# Substitutions in a minibinder against a 5'-3' exonuclease domain-containing protein

The binder covered an exposed stretch of β-strand on the target, a 5'-3' exonuclease domain-containing protein, together with neighbouring loop and helix residues. A structure prediction model produced all structures and binding outcomes described here, and none was measured.

Target sequence: MGTKREILIDGDILIYTVALQNEEAVNWGDGLWTLHSYEDKCCGLIDEAIKKLKQDLQANRVKICLTSPTNFRKDVLPTYKDNRKAKRKPLILPVLRKHIMEHHKGIMWDNLEADDVLGILATTPEPHFDVDKVIVSIDKDLKQIPVGVSSDGITIDRVTPYQADYWFITQALTGDAVDGYTGCPTVGIKTAEKILGTDINVPLLDLWDKVLQAYDKKGYTEAEALQQARCARILRHGEYNKKTGEVKLWEPRKR

Starting 64-residue binder: MIQIYIIISDNGEDDEGEIQFTYIDENGDIEFDEKITFPAGMSKEEIKELIKKIVEKVKEKLKK

A model of the two together, with the target as the first chain:
């Protein structure tokens, strides 16, 4: 592993956490409440958090990734994330996103989620040095990416390629109702483990065959299983063309 | 219950500050969205007092 470290920060999590933790409620009587957000305070806390992460993880380079307004998964499954708009979000979030873009050179790629940008950057070869790449996020979905992951900004969990592929296939089975893709009916995390087995040193295509058998048993086609897997798949290097904005959808059997 | 979002942008001595007031109703529609500026260098206590005055005016509007 390299002697240099790059941390890749989940910018969506960072701004949401700061916004939520620093929104102050004031009661004015007669059922009237105001929800106060201080831009200078929140931006300062973001700056301090980035600096602290860089120091604590001994990083030589910092990149911060943000979700674009559009998402290729809506082309794969039109109902993807349709249920998210019922949730109240702190109104300061666009202001904080702008702060990241302007003051921390935030990275936002057309049609991608922050997770996709993180996955691509984490798996992109470095031409000049061995670089230890570490993703900083509390999002467990990022265990699909075979790099170091820090959920606490202090410790690093190392994900192997076999572990990453196993987690990806697990999500293709379980789905994620919050994200609006359901996976294989009745298959939760424990059932997925029974289907896939506990030995994680299994090639991805062998795991995929088990997914197809599970979907077939429930009366679902390979195309339906692939739709779900493509929603679950966090992109890696080579799966997005920055010049065209084109996503190369996951394909289990290339040819 | 009525919830009004207030975003305060205090630019210290260098530039005017801004207060944005936004009421989003139960359906997600913006009922009003207003911006008010305040002079550079206003103290935190002066800003709080300004907010209080504005909220009282908004409270009167919401009663009709």
């Amino acid at each position: 592993m390299g002697t240099k470290r790059e941390i890749l920060i989940d910018g969506d999590i960072l701004i949401y956490t700061v916004a939520l933790q620093n929104e102050e409620a004031v009661n004015w009587g007669d059922g009237l409440w105001t929800l106060h957000s201080y831009e200078d305070k929140c931006c300062g806390l973001i700056d301090e958090a980035i600096k602290k992460l860089k120091q604590d993880l001994q990083a030589n380079r910092v990149k911060i990734c943000l979700t674009s307004p559009t998402n290729f998964r809506k082309d794969v499954l039109p109902t993807y994330k349709d249920n998210r708009k019922a949730k109240r979000k702190p109104l300061i979030l666009p202001v904080l996103r702008k702060h990241i873009m302007e003051h921390h050179k935030g990275i936002m790629w057309d049609n991608l989620e922050a997770d996709d940008v993180l996955g691509i950057l984490a798996t992109t070869p470095e031409p000049h040095f061995d670089v230890d790449k570490v993703i900083v996020s509390i999002d467990k979905d990022l265990k699909q990416i075979p790099v170091g992951v820090s959920s606490d900004g202090i410790t690093i969990d190392r994900v192997t390629p076999y572990q990453a592929d196993y987690w990806f296939i697990t999500q293709a089975l379980t789905g994620d109702a919050v994200d609006g893709y359901t996976g294989c009916p009745t298959v939760g995390i424990k059932t997925a483990e029974k289907i896939l087995g506990t030995d994680i040193n299994v090639p991805l295509l062998d795991l995929w065959d088990k997914v197809l058998q599970a979907y077939d048993k429930k009366g679902y086609t390979e195309a339906e299983a692939l739709q779900q897997a493509r929603c679950a798949r966090i992109l890696r290097h080579g799966e997005y063309n920055k010049k065209t904005g084109e996503v190369k959808l996951w394909e289990p059997r290339k040819r | 219950m009525i919830q009004i979002y207030i975003i305060i942008s205090d630019n210290g001595e260098d530039d005017e500050g801004e207060i944005q007031f936004t009421y989003i109703d139960e359906n997600g529609d913006i009922e009003f969205d207003e911006k008010i500026t305040f002079p550079a260098g206003m103290s935190k206590e002066e800003i709080k007092e300004l907010i209080k005055k504005i909220v009282e005016k908004v409270k009167e509007k919401l009663k009709k």

The binder's first strand paired with the target through backbone hydrogen bonds from target G31 to E39. Its helix lay against target W28, and both its first and second strands reached target L91. Each round modified the working design, meaning the best design up to that point, and was compared with it.

## 1. K63→G

Binder K63, near the end of the helix, had no lasting contact with the target. Predicted binding was essentially unchanged with glycine, which likewise made no contact. The lysine probably contributed little to the interface, and the starting sequence remained the working design.

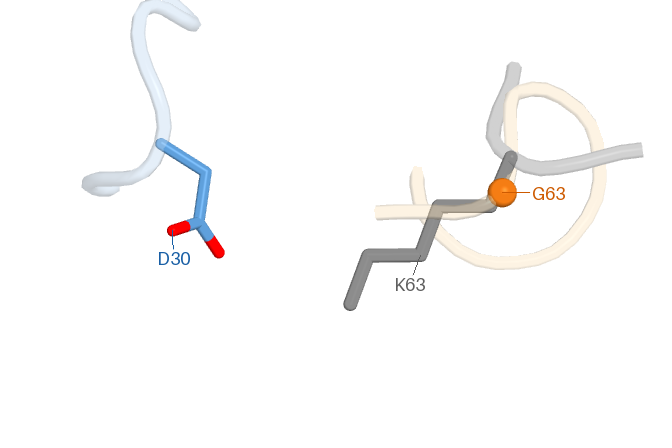
Binder K63→G near target D30, with the old side chain in gray, the new one in orange and target residues in blue. In every panel, a dashed line is a polar contact in that particular model; some don't hold up in repeat predictions, and the text doesn't count them.

## 2. I2→W

At the start of the first strand, binder I2 formed backbone hydrogen bonds with target G31 and W33 and rested against L32. The tryptophan variant was predicted to bind far more weakly and was discarded. The same contacts persisted, so they did not explain the loss, although the bulky ring may have fitted poorly.

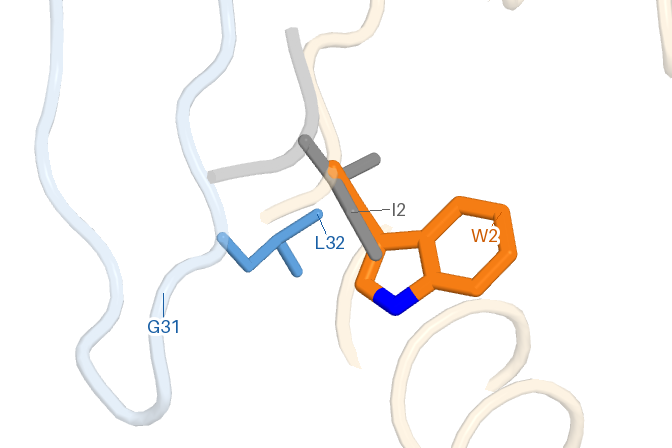
Binder I2→W beside target G31 and L32.

## 3. Y5→V

Binder Y5, midway along the first strand, touched target L35, R88 and L91 and hydrogen-bonded to R88. Valine weakened predicted binding greatly and was rejected. It retained both leucines but lost R88, and binder Q3 lost contact with target L35. The short side chain apparently could not span the site.

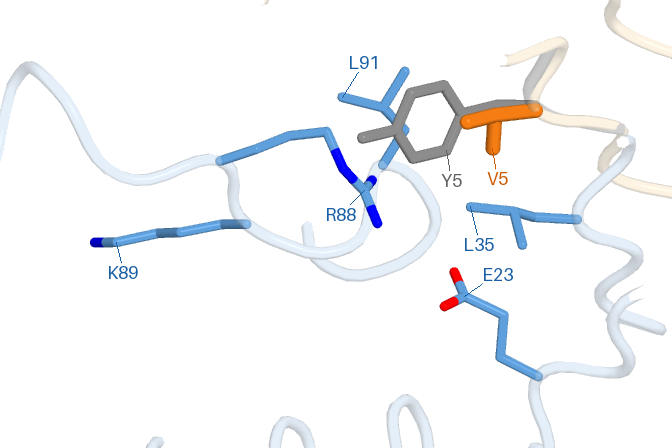
Binder Y5→V among target L35, R88 and L91.

## 4. S9→R

Binder S9, late in the first strand, touched and hydrogen-bonded to target E39. With arginine, the binder was predicted to bind more tightly, and this became the working design. R9 lay against E39 and formed a salt bridge with it, suggesting that a positive charge suited this acidic end of the site.

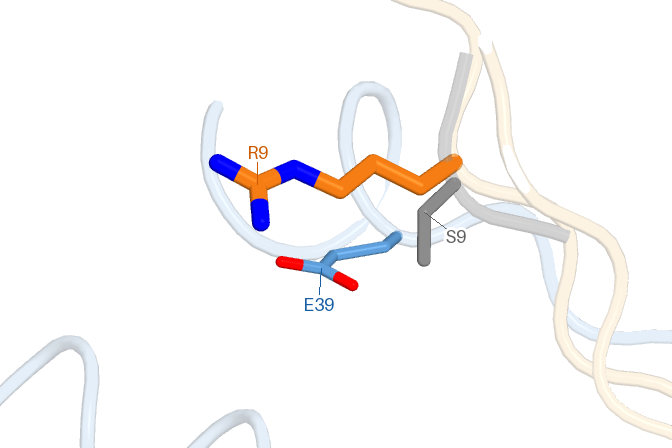
Binder S9→R next to target E39.

## 5. D10→R + K52→Y

Binder D10 only grazed target D40, while K52, on the helix, leaned against target W28. Together the substitutions gave much weaker predicted binding, and neither was kept. Each new residue had the same contact as its predecessor, but a salt bridge between binder K59 and target D30 disappeared. The effects of the two substitutions could not be separated.

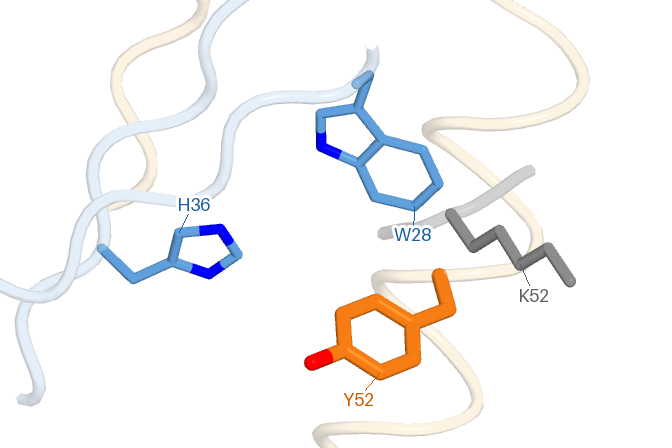
Binder K52→Y with target W28 and H36.

## 6. I7→A

Binder I7 projected from the first strand onto target L91 and I92. Alanine was predicted to bind far more weakly, so isoleucine stayed. A7 reached L91 but not I92, and binder V55 lost contact with target T34. A methyl group probably covered too little of this hydrophobic patch.

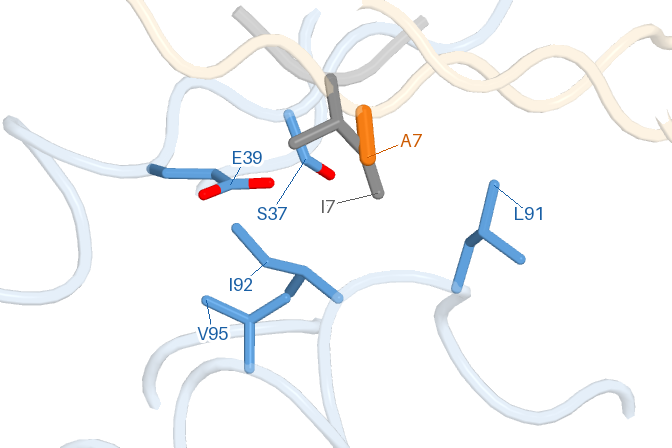
Binder I7→A facing target L91 and I92.

## 7. I2→A + Y5→E

Binder I2 paired with the target backbone beside L32, and binder Y5 spanned target L35, R88 and L91. Predicted binding weakened sharply, and the pair was dropped. A2 only brushed target G31, L32 and W33, while E5 kept just L91. Binder T22 also lost target L91, although binder Q3 and D10 gained contacts with target W33 and D40, respectively. Looser strand pairing and reduced hydrophobic coverage could both have contributed.

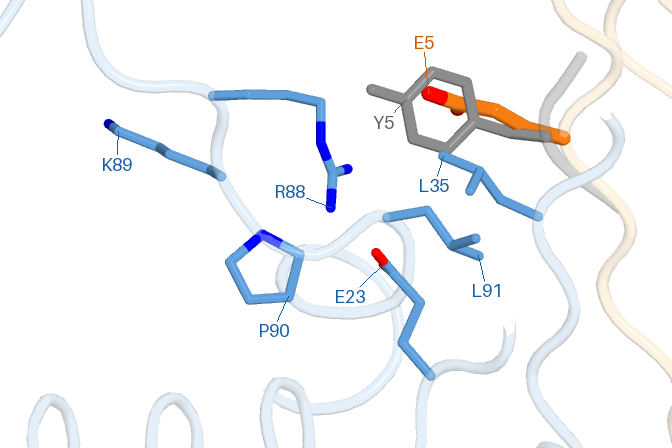
Binder Y5→E with target L35, R88 and L91.

## 8. M1→K

The binder's N-terminal M1 rested on target W33. Lysine left predicted binding about the same and was not adopted. K1 still touched W33, and binder D10 gained a backbone hydrogen bond to target D40. The aliphatic part of lysine may have served as well as methionine against the ring.

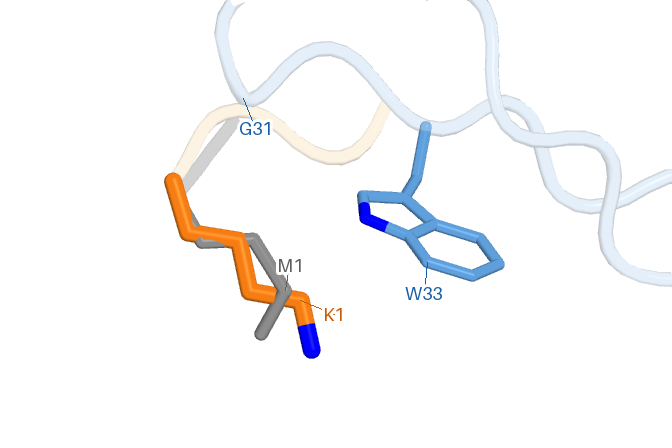
Binder M1→K near target G31 and W33.

## 9. D10→S

Binder D10 sat at the end of the first strand, in marginal contact with target D40. The serine variant was predicted to bind more weakly and was set aside. S10 was equally peripheral, but binder V55 lost target T34, and binder K59 lost its salt bridge to target D30. Removing a negative charge near D40 therefore did not help, and the local contacts did not explain the decline.

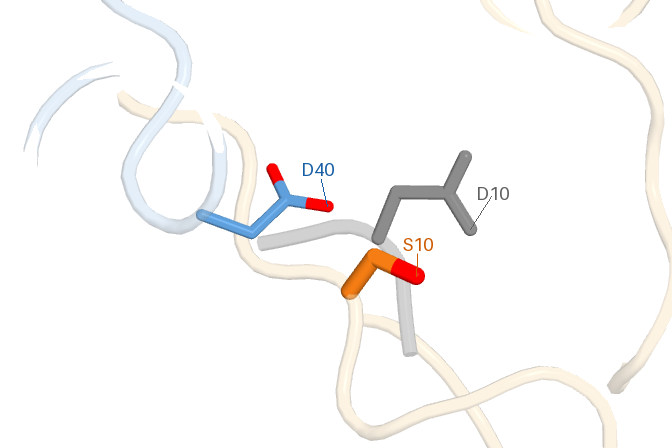
Binder D10→S beside target D40.

## 10. R9→E

Binder R9 lay against target E39 and formed a salt bridge with it. Reversing the charge led to weaker predicted binding, so arginine was retained. E9 still touched E39 but placed like charges close together. With round 4, this suggested that charge complementarity mattered here.

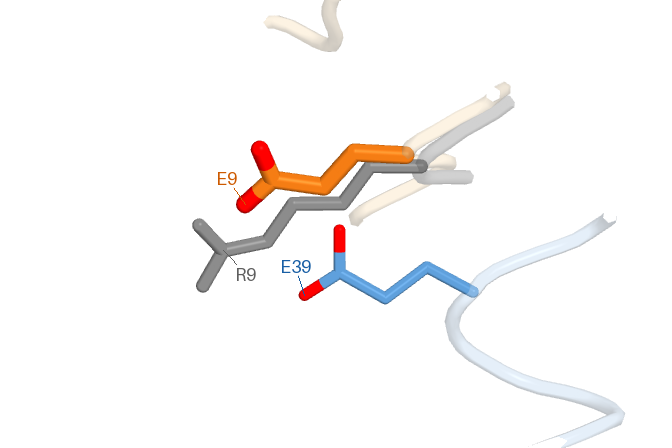
Binder R9→E next to target E39.

## 11. I51→Y

Binder I51, on the helix, had only slight contact with target H36 in the working design. Tyrosine was predicted to bind much more weakly and was rejected. The loss came even though Y51 touched target W28 and H36 and hydrogen-bonded to T34 and H36. Those contacts did not account for it, but the larger ring may have disturbed the seating of the helix.

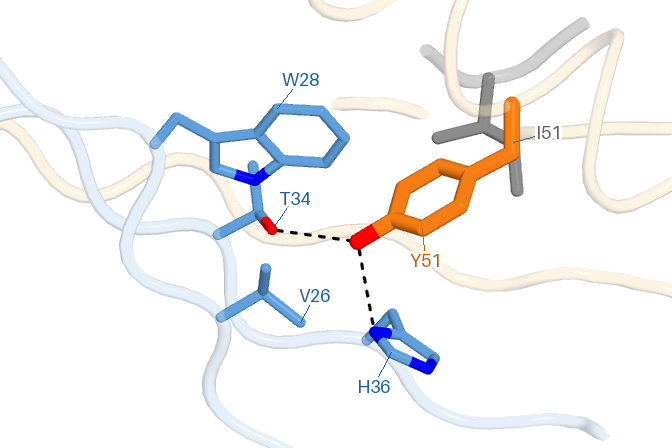
Binder I51→Y among target W28, T34 and H36.

## 12. Y5→F

Binder Y5 combined contacts to target L35, R88 and L91 with a hydrogen bond to R88. Predicted binding was weaker with phenylalanine, and tyrosine remained. F5 touched the same residues, and binder I24 gained contact with target L91, but the hydrogen bond was gone. The decline was smaller than with valine, suggesting that both the ring and the hydroxyl contributed.

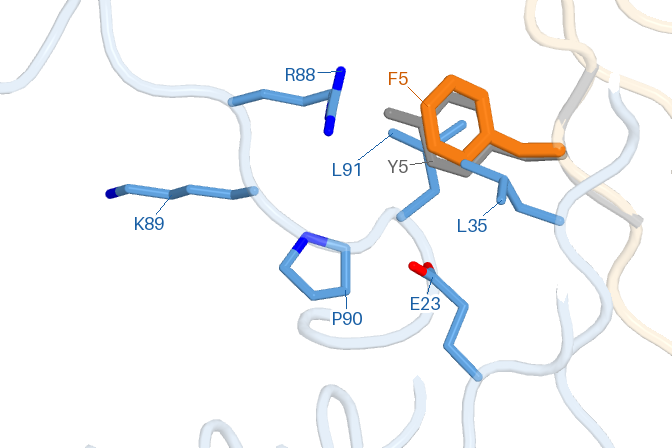
Binder Y5→F facing target L35, R88 and L91.

## 13. I7→L + R9→N

Binder I7 covered target L91 and I92, and binder R9 paired with the charge of target E39. This variant was predicted to bind far more weakly and was not carried forward. L7 kept both contacts and added target S37 and E39. N9 touched E39 without a salt bridge, and the bridge from binder K59 to target D30 was also lost. The missing charge, leucine's lower preference for strands, or both may have been responsible.

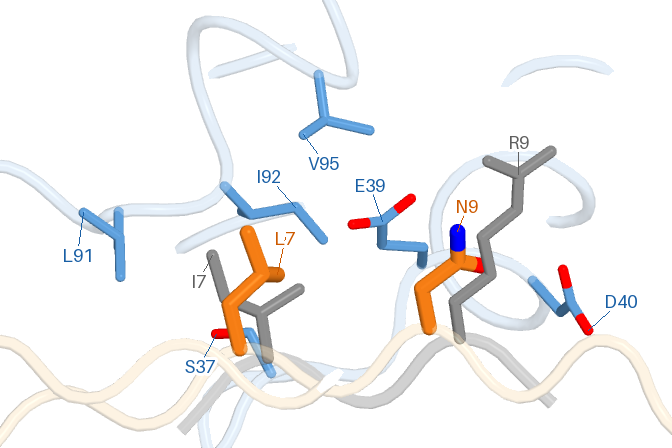
Binder I7→L + R9→N with target S37, E39, L91 and I92.

## 14. Q3→I + V55→I

Binder Q3, on the first strand, touched target L35, while V55, on the helix, touched target W28 and T34. The double variant was predicted to bind more tightly and became the working design. Both isoleucines kept their predecessors' partners. I3 may have offered a better nonpolar match to L35, and I55 may have filled more space beside W28, but neither was tested alone.

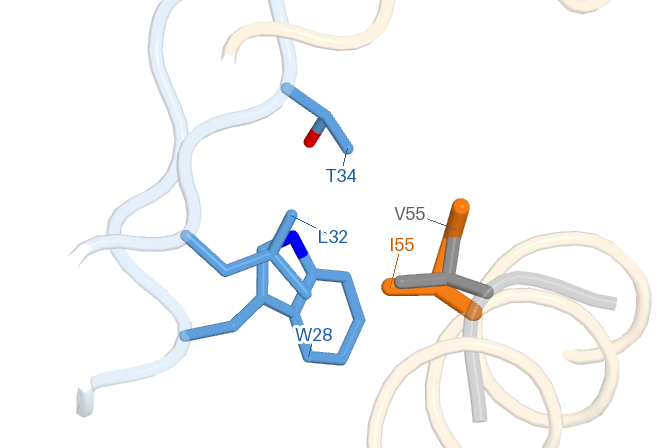
Binder V55→I beside target W28, L32 and T34.

## 15. I2→A + Q20→L

Binder I2 lay against target L32 and paired with the G31 and W33 backbone, whereas Q20, on the second strand, had no persistent target contact. A large drop in predicted binding followed, and both substitutions were discarded. A2 kept the backbone bonds but lost L32, and binder K59 no longer rested against target D30. L20 stayed away from the target. The lost L32 contact was a plausible cause, although an effect of L20 on the fold could not be excluded.

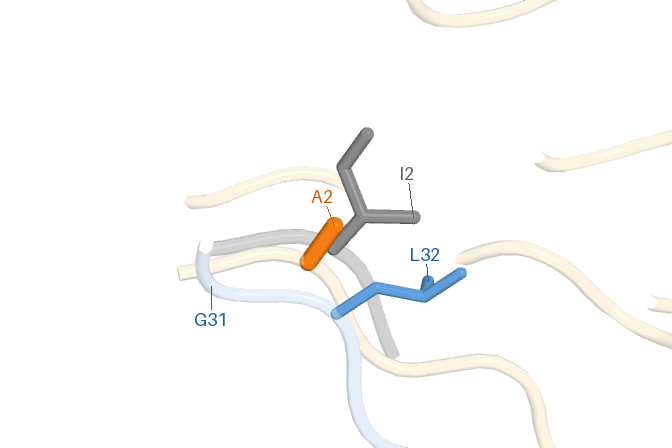
Binder I2→A near target G31 and L32.

## 16. K44→E

Binder K44, early in the helix, grazed target D40. Glutamate made no appreciable difference to predicted binding, and the working design stood. E44 brushed target Y38 instead, while binder K59 traded a close contact with target D30 for one with W28. Position 44 was probably too peripheral for its charge to matter much.

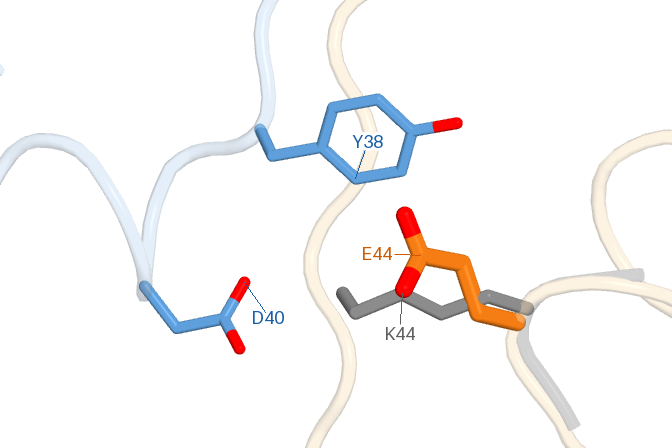
Binder K44→E with target Y38 and D40.

## 17. Y5→E + K44→E

Binder Y5 bridged target L35, R88 and L91, and binder K44 lay at the fringe near target D40. The combination was predicted to bind more weakly and was not adopted. E5 formed a salt bridge with target R88 and kept L91 but lost L35, while E44 skimmed target Y38. Binder T22 lost target L91 and binder K59 lost target D30, although binder R9 and D10 gained polar contacts with target E39 and D40. Because K44→E alone had changed little, Y5→E was the likelier cause, suggesting that a salt bridge could not replace the aromatic ring.

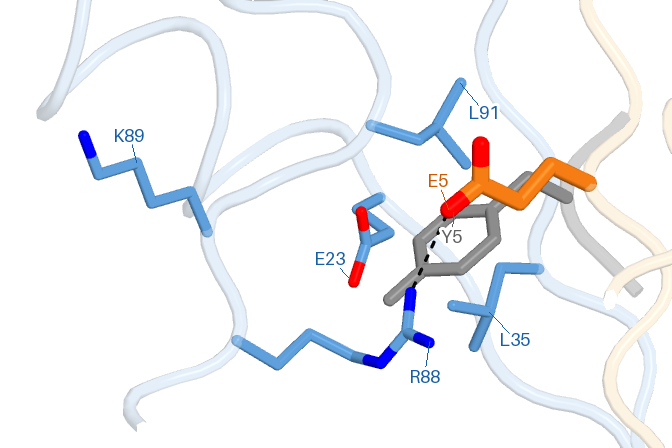
Binder Y5→E among target L35, R88 and L91.

## Final design and target preferences

The best design came from round 14 and carried Q3→I + S9→R + V55→I. It was predicted to bind far more tightly than the starting binder, and its interface was modelled with confidence.

Final binder: MIIIYIIIRDNGEDDEGEIQFTYIDENGDIEFDEKITFPAGMSKEEIKELIKKIIEKVKEKLKK

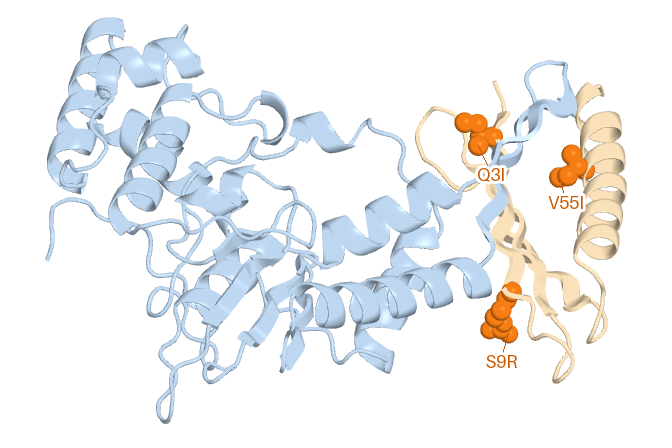
The final complex, with the target in pale blue, the binder in pale orange and side chains that differ from the start as orange spheres.

The predictions favored a binder strand paired with target G31 to E39 through the backbone of binder I2, I4, I6 and I8. Along that strand, they favored isoleucine at position 2 against target L32, tyrosine at 5 for both the leucines and R88, and isoleucine at 7 over target L91 and I92. Arginine was preferred at 9 beside target E39, although its salt bridge came and went and was absent from the final model. Isoleucines at 3 and 55 were favored as a pair, facing target L35 and W28. Binder K59 also engaged target W28 and D30 but was never varied.

The predictions disfavored large aromatics at binder positions 2 and 51, small side chains at 5 and 7, loss of the hydroxyl at 5, glutamate at 9 and probably at 5, and serine in place of D10. Positions 1, 44 and 63 tolerated the substitutions tried. Overall, the models favored well-fitted hydrophobic side chains along the paired strand and a positive charge near target E39, while extra contacts alone did not ensure tighter predicted binding.